# Minibinder design against a gammaproteobacterial AbiEi antitoxin domain protein

The target was a type IV toxin-antitoxin system AbiEi family antitoxin domain-containing protein from Gammaproteobacteria.

Target sequence: MNDKIASLVDRGVLLPLKKGVYVLGSPWRQQPLCLPLIANNLYGPSCVSLEYALAWHGVIPEGVFTVTSVTSRRAKAYETSLGYYTYQHIPESLVLVGARMESVTEGKGHYLMAGPTKALCDKLLLTRNLRLASLTAMETFLEDDLRVDRAMLKNPEPEVVTQYLSAGHKVPLFRLLGQVLEQWS

Starting minibinder: MSPLERFVEAAIAIARSEDPTEEDIEKAKEELDKVDPPIKLFLQSAGGKTMVEFTFSNGKARLKILYQ

Backbone model:
């Protein structure tokens, strides 16, 4: 970083997101940034998913401040002045399955955000050593471990679960998920 | 003023504009092309209706419109 960039960062005119990538700081920037849109463009191809997407849909009760994404690239994390951004690897064929195009403002500016079903599928895919043998065990995992509010999942997306199941990873787990989500709808 | 400082001033002018013109944005891109080492900037207008990424592709400054 040359001395002039360092001066602008020290004065807060430029806020770094990662090496060589910036936004303007306050008060020079006069609008809040759409954090999911930034996440899509900071490291891609990617889709916001996991805890951030679950919280965004109201499926879990926690406030989630880390912008969590899935990507077909290697896992990555950025600690920025705008918060933490994380990217976890999933197979390329799944990155866009169950993804939605959300608008930043009035039908303008679009970013990729997992629907609720994708966010759950990605969480199951990325949870290591998860072995569940019954519908009751899956329900307990969703409600106790992930703290899913089943009332927020009245409109399941069974085609999304089918596509994750068809990818051939953790097939028994996705079969159980599909059955539980159908039962809860 | 250095090319970086001229780019940042042009970017601030865009950030303070409710509806920056294509000319305003192109002027900033021209200044970015002179910055060494190259940087990227996500930039939003004052009204929030325009967001662009100033970036590099093939060794030249490029504009990517994220929304407008």
């Amino acid at each position: 970083m040359n001395d002039k960039i360092a001066s602008l960062v020290d004065r807060g005119v430029l806020l770094p997101l990662k090496k060589g990538v910036y936004v303007l700081g306050s008060p020079w920037r006069q609008q809040p940034l759409c954090l999911p849109l930034i996440a899509n463009n900071l490291y891609g191809p990617s889709c916001v998913s996991l805890e951030y997407a679950l919280a965004w849909h109201g499926v879990i009760p926690e406030g989630v401040f880390t912008v969590t994404s899935v990507t077909s690239r290697r896992a990555k994390a950025y600690e920025t002045s705008l918060g933490y951004y994380t990217y976890q690897h999933i197979p390329e064929s799944l990155v866009l399955v169950g993804a939605r195009m959300e608008s930043v403002t009035e039908g303008k500016g679009h970013y990729l955000m997992a629907g609720p079903t994708k966010a759950l599928c990605d969480k199951l895919l990325l949870t290591r050593n998860l072995r569940l043998a019954s519908l009751t065990a899956m329900e307990t995992f969703l409600e106790d471990d992930l703290r899913v509010d089943r009332a927020m999942l009245k409109n399941p997306e069974p085609e999304v679960v089918t596509q994750y199941l068809s990818a051939g990873h953790k097939v028994p787990l996705f079969r159980l998920l599909g059955q539980v989500l159908e039962q809860w709808s | 003023m250095s090319p970086l400082e001229r780019f940042v001033e042009a970017a601030i002018a865009i950030a303070r504009s409710e509806d920056p013109t294509e000319e305003d944005i192109e002027k900033a891109k021209e200044e970015l092309d002179k910055v060494d080492p190259p940087i990227k900037l996500f930039l939003q207008s004052a009204g929030g209706k325009t967001m662009v990424e100033f970036t590099f592709s093939n060794g030249k400054a490029r504009l990517k419109i994220l929304y407008q």

All structures and changes in binding described here were computed, and none was measured.

## 1. L41I

L41I was predicted to impair binding severely. In the starting design, L41 lay in the binder's first strand against target Y22 and V23. With isoleucine, the complex could not be modelled reliably. The two side chains are equally large and hydrophobic, so the position may be sensitive to shape, as isoleucine branches closer to the backbone.

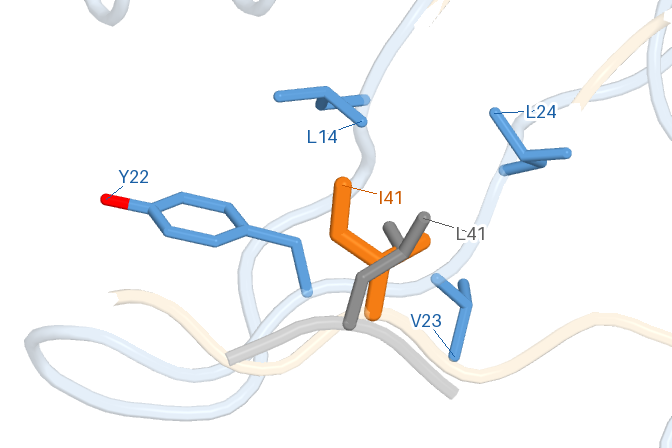
The L41I swap near target L14, Y22, V23 and L24, with the old side chain in gray, the new one in orange and target residues in blue. Each close-up shows one of several predicted models, with close polar atoms joined by dashes; some don't hold up in repeat predictions, and the text doesn't count them.

## 2. K40E

Predicted affinity decreased sharply with K40E. Binder K40, in the same strand, had formed backbone hydrogen bonds with target G20 and Y22 and rested against V21. The variant had no dependable binding mode. Glutamate can make the same backbone bonds, which suggests that lysine's long, slender side chain or its positive charge mattered.

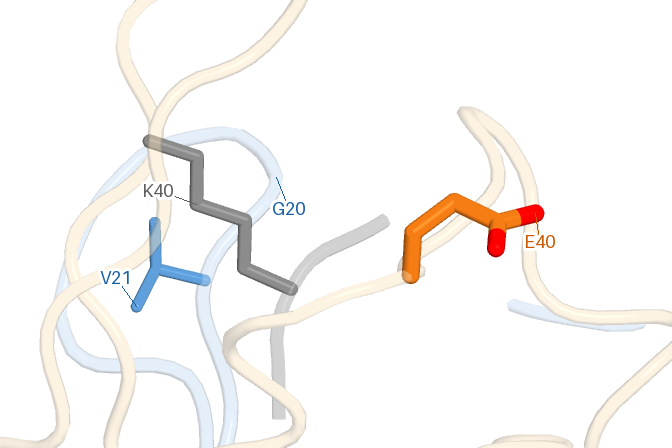
K40E laid onto the earlier design's pose, beside target G20 and V21.

## 3. Y67R

The calculation disfavored Y67R. In the binder's third strand, Y67 had touched target L37, V104 and G109. Arginine instead lay against target H110 and formed a backbone hydrogen bond with it. That bond apparently did not make up for removing an aromatic ring from a largely nonpolar patch.

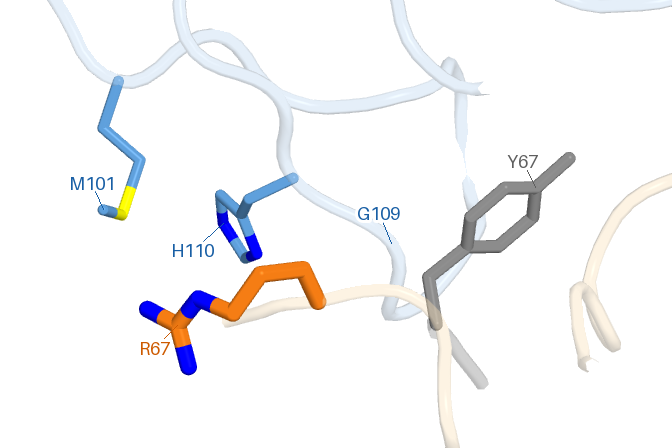
Y67R with target M101, G109 and H110, the old binder laid onto the new pose.

## 4. Q44Y

The Q44Y variant was expected to be a much weaker binder. Q44, in the first strand, had contacted target Q31, whereas tyrosine reached target L33 and L37 and hydrogen-bonded to the backbone of C34. Meanwhile, binder K64 lost its hydrogen bond to target N41, and binder Y67 lost contact with L37. The bulky ring may have made its own contacts at the expense of the third strand's.

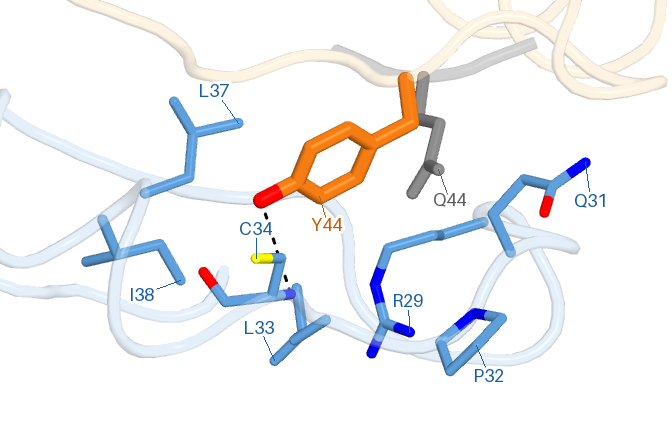
Q44Y among target R29, Q31, P32, L33, C34, L37 and I38.

## 5. L41E

L41E caused a large decrease in predicted affinity. Leucine's contacts with target Y22 and V23 gave way to a complex too uncertain to interpret. A charged carboxylate is probably a poor partner for these residues, but since isoleucine had also fared badly, the position seemed to need leucine's shape as well as its hydrophobicity.

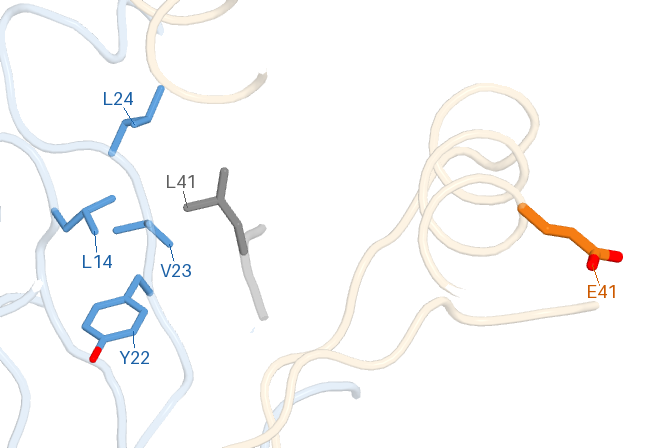
L41E laid onto the earlier design's pose, near target L14, Y22, V23 and L24.

## 6. V8I

V8I was predicted to improve binding. From the binder's first helix, V8 had only grazed target L8, V13 and L14. Isoleucine settled against L8 and L14, although binder Q44 lost its contact with target Q31. The extra carbon probably filled a small hydrophobic gap while preserving valine's branched shape. The swap was carried forward into the parent sequence, the best design so far.

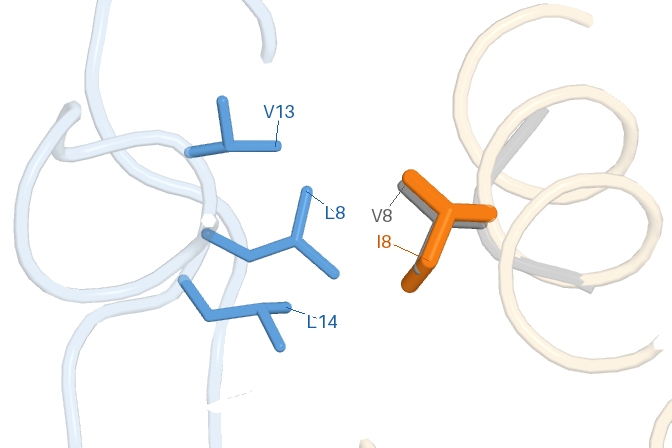
V8I beside target L8, V13 and L14.

## 7. F42I

Predicted affinity decreased with F42I. From the first strand, F42 had reached target L17, V21, V23, I38 and N41. Isoleucine kept the backbone hydrogen bond with target Y22, but of those side-chain contacts only I38 remained. Elsewhere, binder L41 gained contact with target L24, and binder I8 lost target L8. The smaller side chain likely left much of a hydrophobic pocket empty.

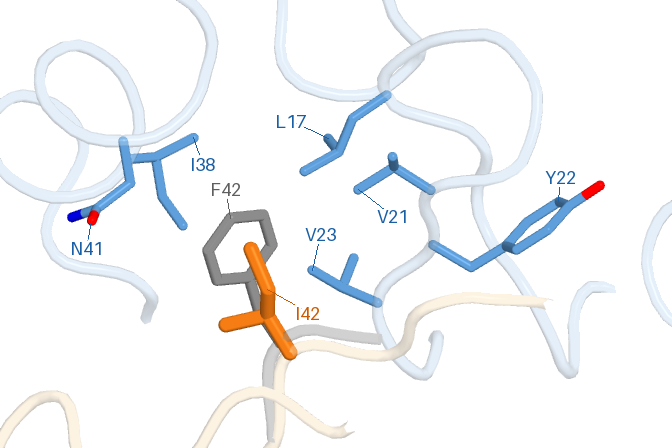
F42I with target L17, V21, Y22, V23, I38 and N41.

## 8. K40W

K40W was strongly disfavored by the calculation. Like lysine, tryptophan kept the backbone bonds to target G20 and Y22 and the contact with V21. However, the binder shifted on the target, and its Y67 came away from target L37, V104 and G109. Together with K40E, this suggested that lysine's flexibility or charge helped seat the binder, and that intact local contacts were not enough.

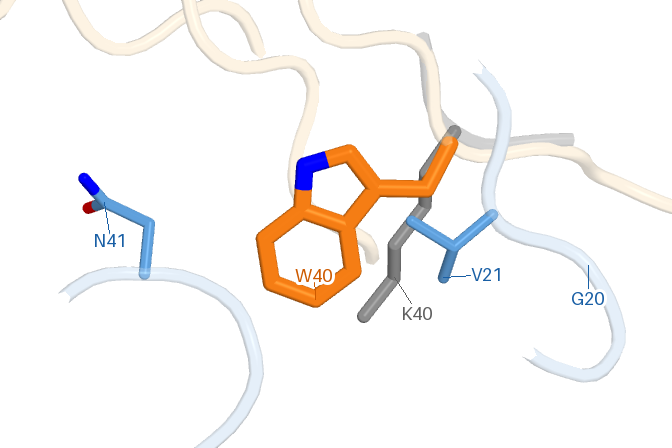
K40W near target G20, V21 and N41.

## 9. L66A

L66A was predicted to impair binding greatly. In the parent, this third-strand leucine only brushed target N41 and G109, while alanine contacted target K108. Binder L41 gained target L24 and binder Q44 regained Q31, but the binder's F42, L43 and Y67 lost target I38, L24 and L37, respectively. Such scattered changes suggested that leucine's bulk helped position the binder's sheet despite its light direct contact.

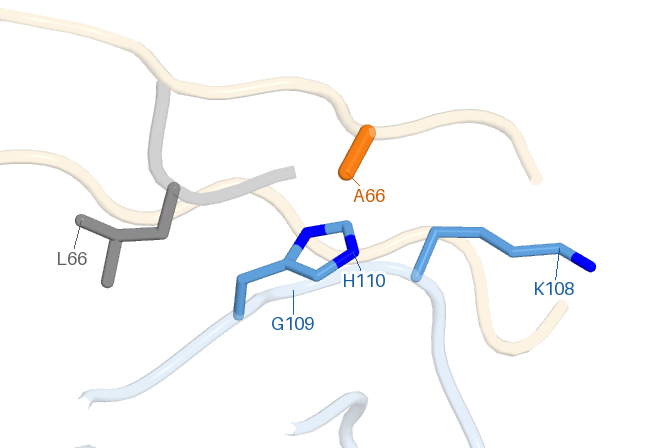
L66A with target K108, G109 and H110, the old binder laid onto the new pose.

## 10. G48V

With G48V, the design was expected to bind far more weakly. G48 sat in the loop after the binder's first strand, making only marginal contact with target Q31 and T105. The valine variant could not be placed on the target with confidence. Glycine allows backbone angles that valine resists, so the swap may have distorted the turn.

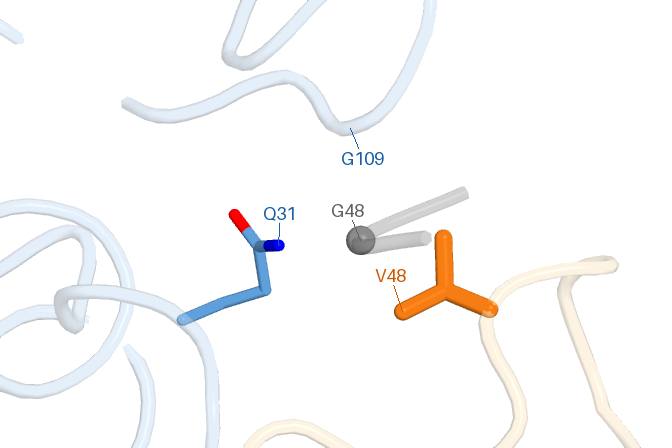
G48V laid onto the earlier design's pose, near target Q31 and G109.

## 11. A46L

Predicted affinity fell steeply with A46L. The backbone of binder A46, in the same loop, had hydrogen-bonded to target Q31, and no reliable complex emerged with leucine. A larger side chain may have hindered the close approach that this bond required.

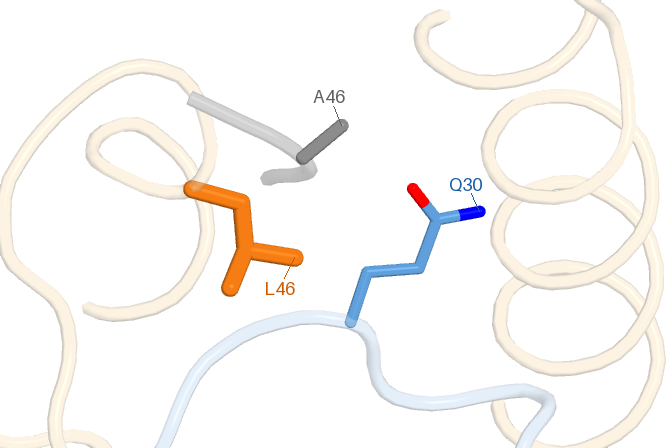
A46L laid onto the earlier design's pose, beside target Q30.

## 12. F42M

The calculation heavily disfavored F42M. Methionine kept the backbone bond to target Y22 and the contact with N41, but lost phenylalanine's contacts with L17, V21, V23 and I38. Binder L41 picked up target L24, and binder Q44 touched Q31 again. Neither branched isoleucine nor flexible methionine had matched the parent, pointing to a pocket suited to a broad, rigid ring.

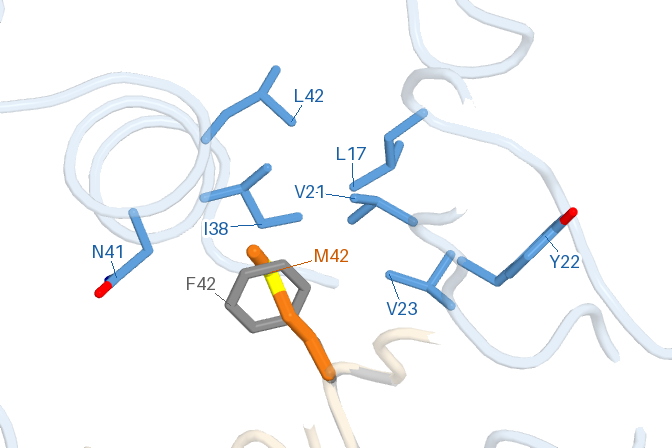
F42M with target L17, V21, Y22, V23, I38, N41 and L42.

## 13. E30K

E30K increased predicted affinity. The position lay in the binder's second helix, where neither glutamate nor lysine made lasting contact with the target, so contacts did not explain the result. Reversing the charge might have influenced the binder's own fold or its longer-range electrostatics. The swap joined V8I in the parent sequence.

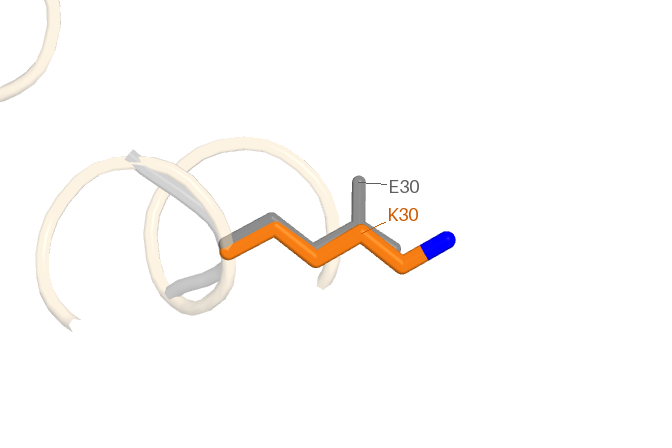
E30K, with no target residue close enough to be drawn.

## 14. D36M

The D36M variant was expected to be a far weaker binder. D36, in the loop before the first strand, had just skimmed target M1, and methionine made no consistent target contact. So small a change hardly accounted for the outcome. Aspartate often stabilizes loops by bonding to nearby backbone, a role methionine could not have filled.

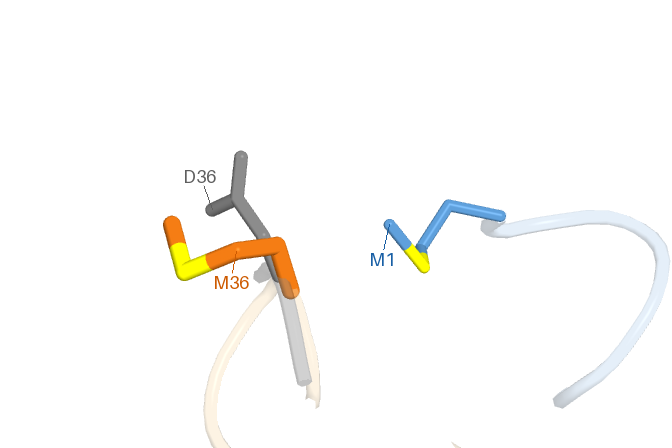
D36M near target M1.

## 15. A11F

A11F was predicted to impair binding markedly. A11, in the binder's first helix, had been in faint contact with target L24, and the phenylalanine variant gave no trustworthy complex. Unlike the small extension in V8I, a whole ring may have been too much for the available space, perhaps crowding the binder's own core.

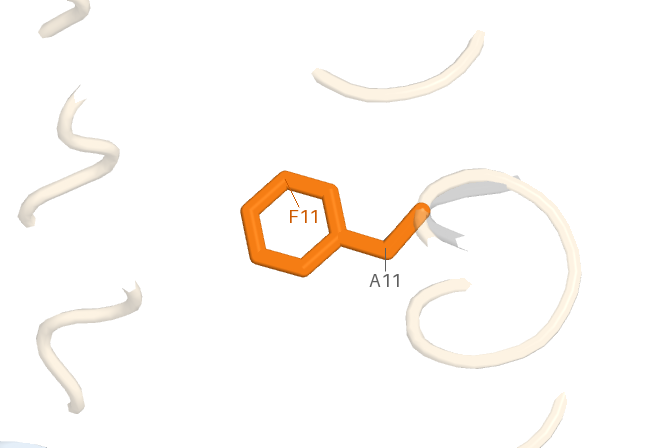
A11F, with no target residue close enough to be drawn.

## Final design

The best design was V8I/E30K, which was predicted to bind much more strongly than the starting design and had a confidently modelled interface.

Final sequence: MSPLERFIEAAIAIARSEDPTEEDIEKAKKELDKVDPPIKLFLQSAGGKTMVEFTFSNGKARLKILYQ

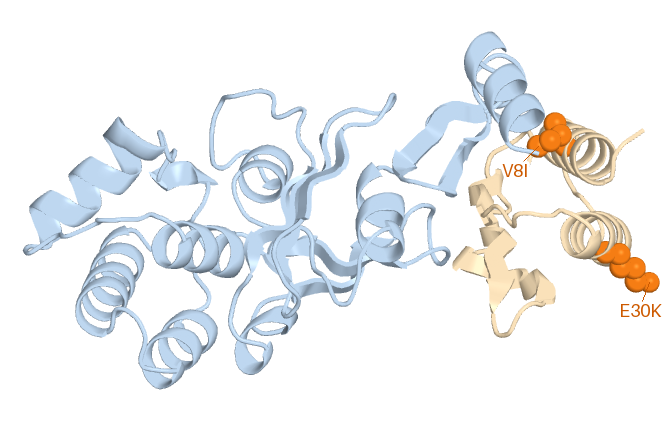
The final complex, with the target in pale blue, the binder in pale orange and the side chains that differ from the start as orange spheres.

## What the predictions favored

The calculations favored a binder strand paired through its backbone with target G20 and Y22. Along it, they preferred lysine at position 40, leucine at 41 against target Y22 and V23, and phenylalanine at 42 in the pocket lined by target L17, V21, V23, I38 and N41.

Hydrophobic residues on the binder's first helix extended the interface: L4 met target I5 and L8, I12 met L24 and W28, and isoleucine was preferred to valine at position 8, against L8 and L14. On the third strand, binder K64 hydrogen-bonded to target N41, and the predictions favored leucine at 66 and tyrosine at 67, both beside target L37 in the final model. Away from the interface, lysine was preferred to glutamate at binder position 30, for no clear reason.

The swaps to avoid, by these predictions, were those that added bulk at binder A11, K40, Q44, A46 or G48, placed a negative charge at 40 or 41, removed the ring at 42 or 67, shortened L66 or put methionine in place of D36. Even conservative hydrophobic swaps in the pairing strand were disfavored, so side-chain shape appeared to matter there as much as hydrophobicity.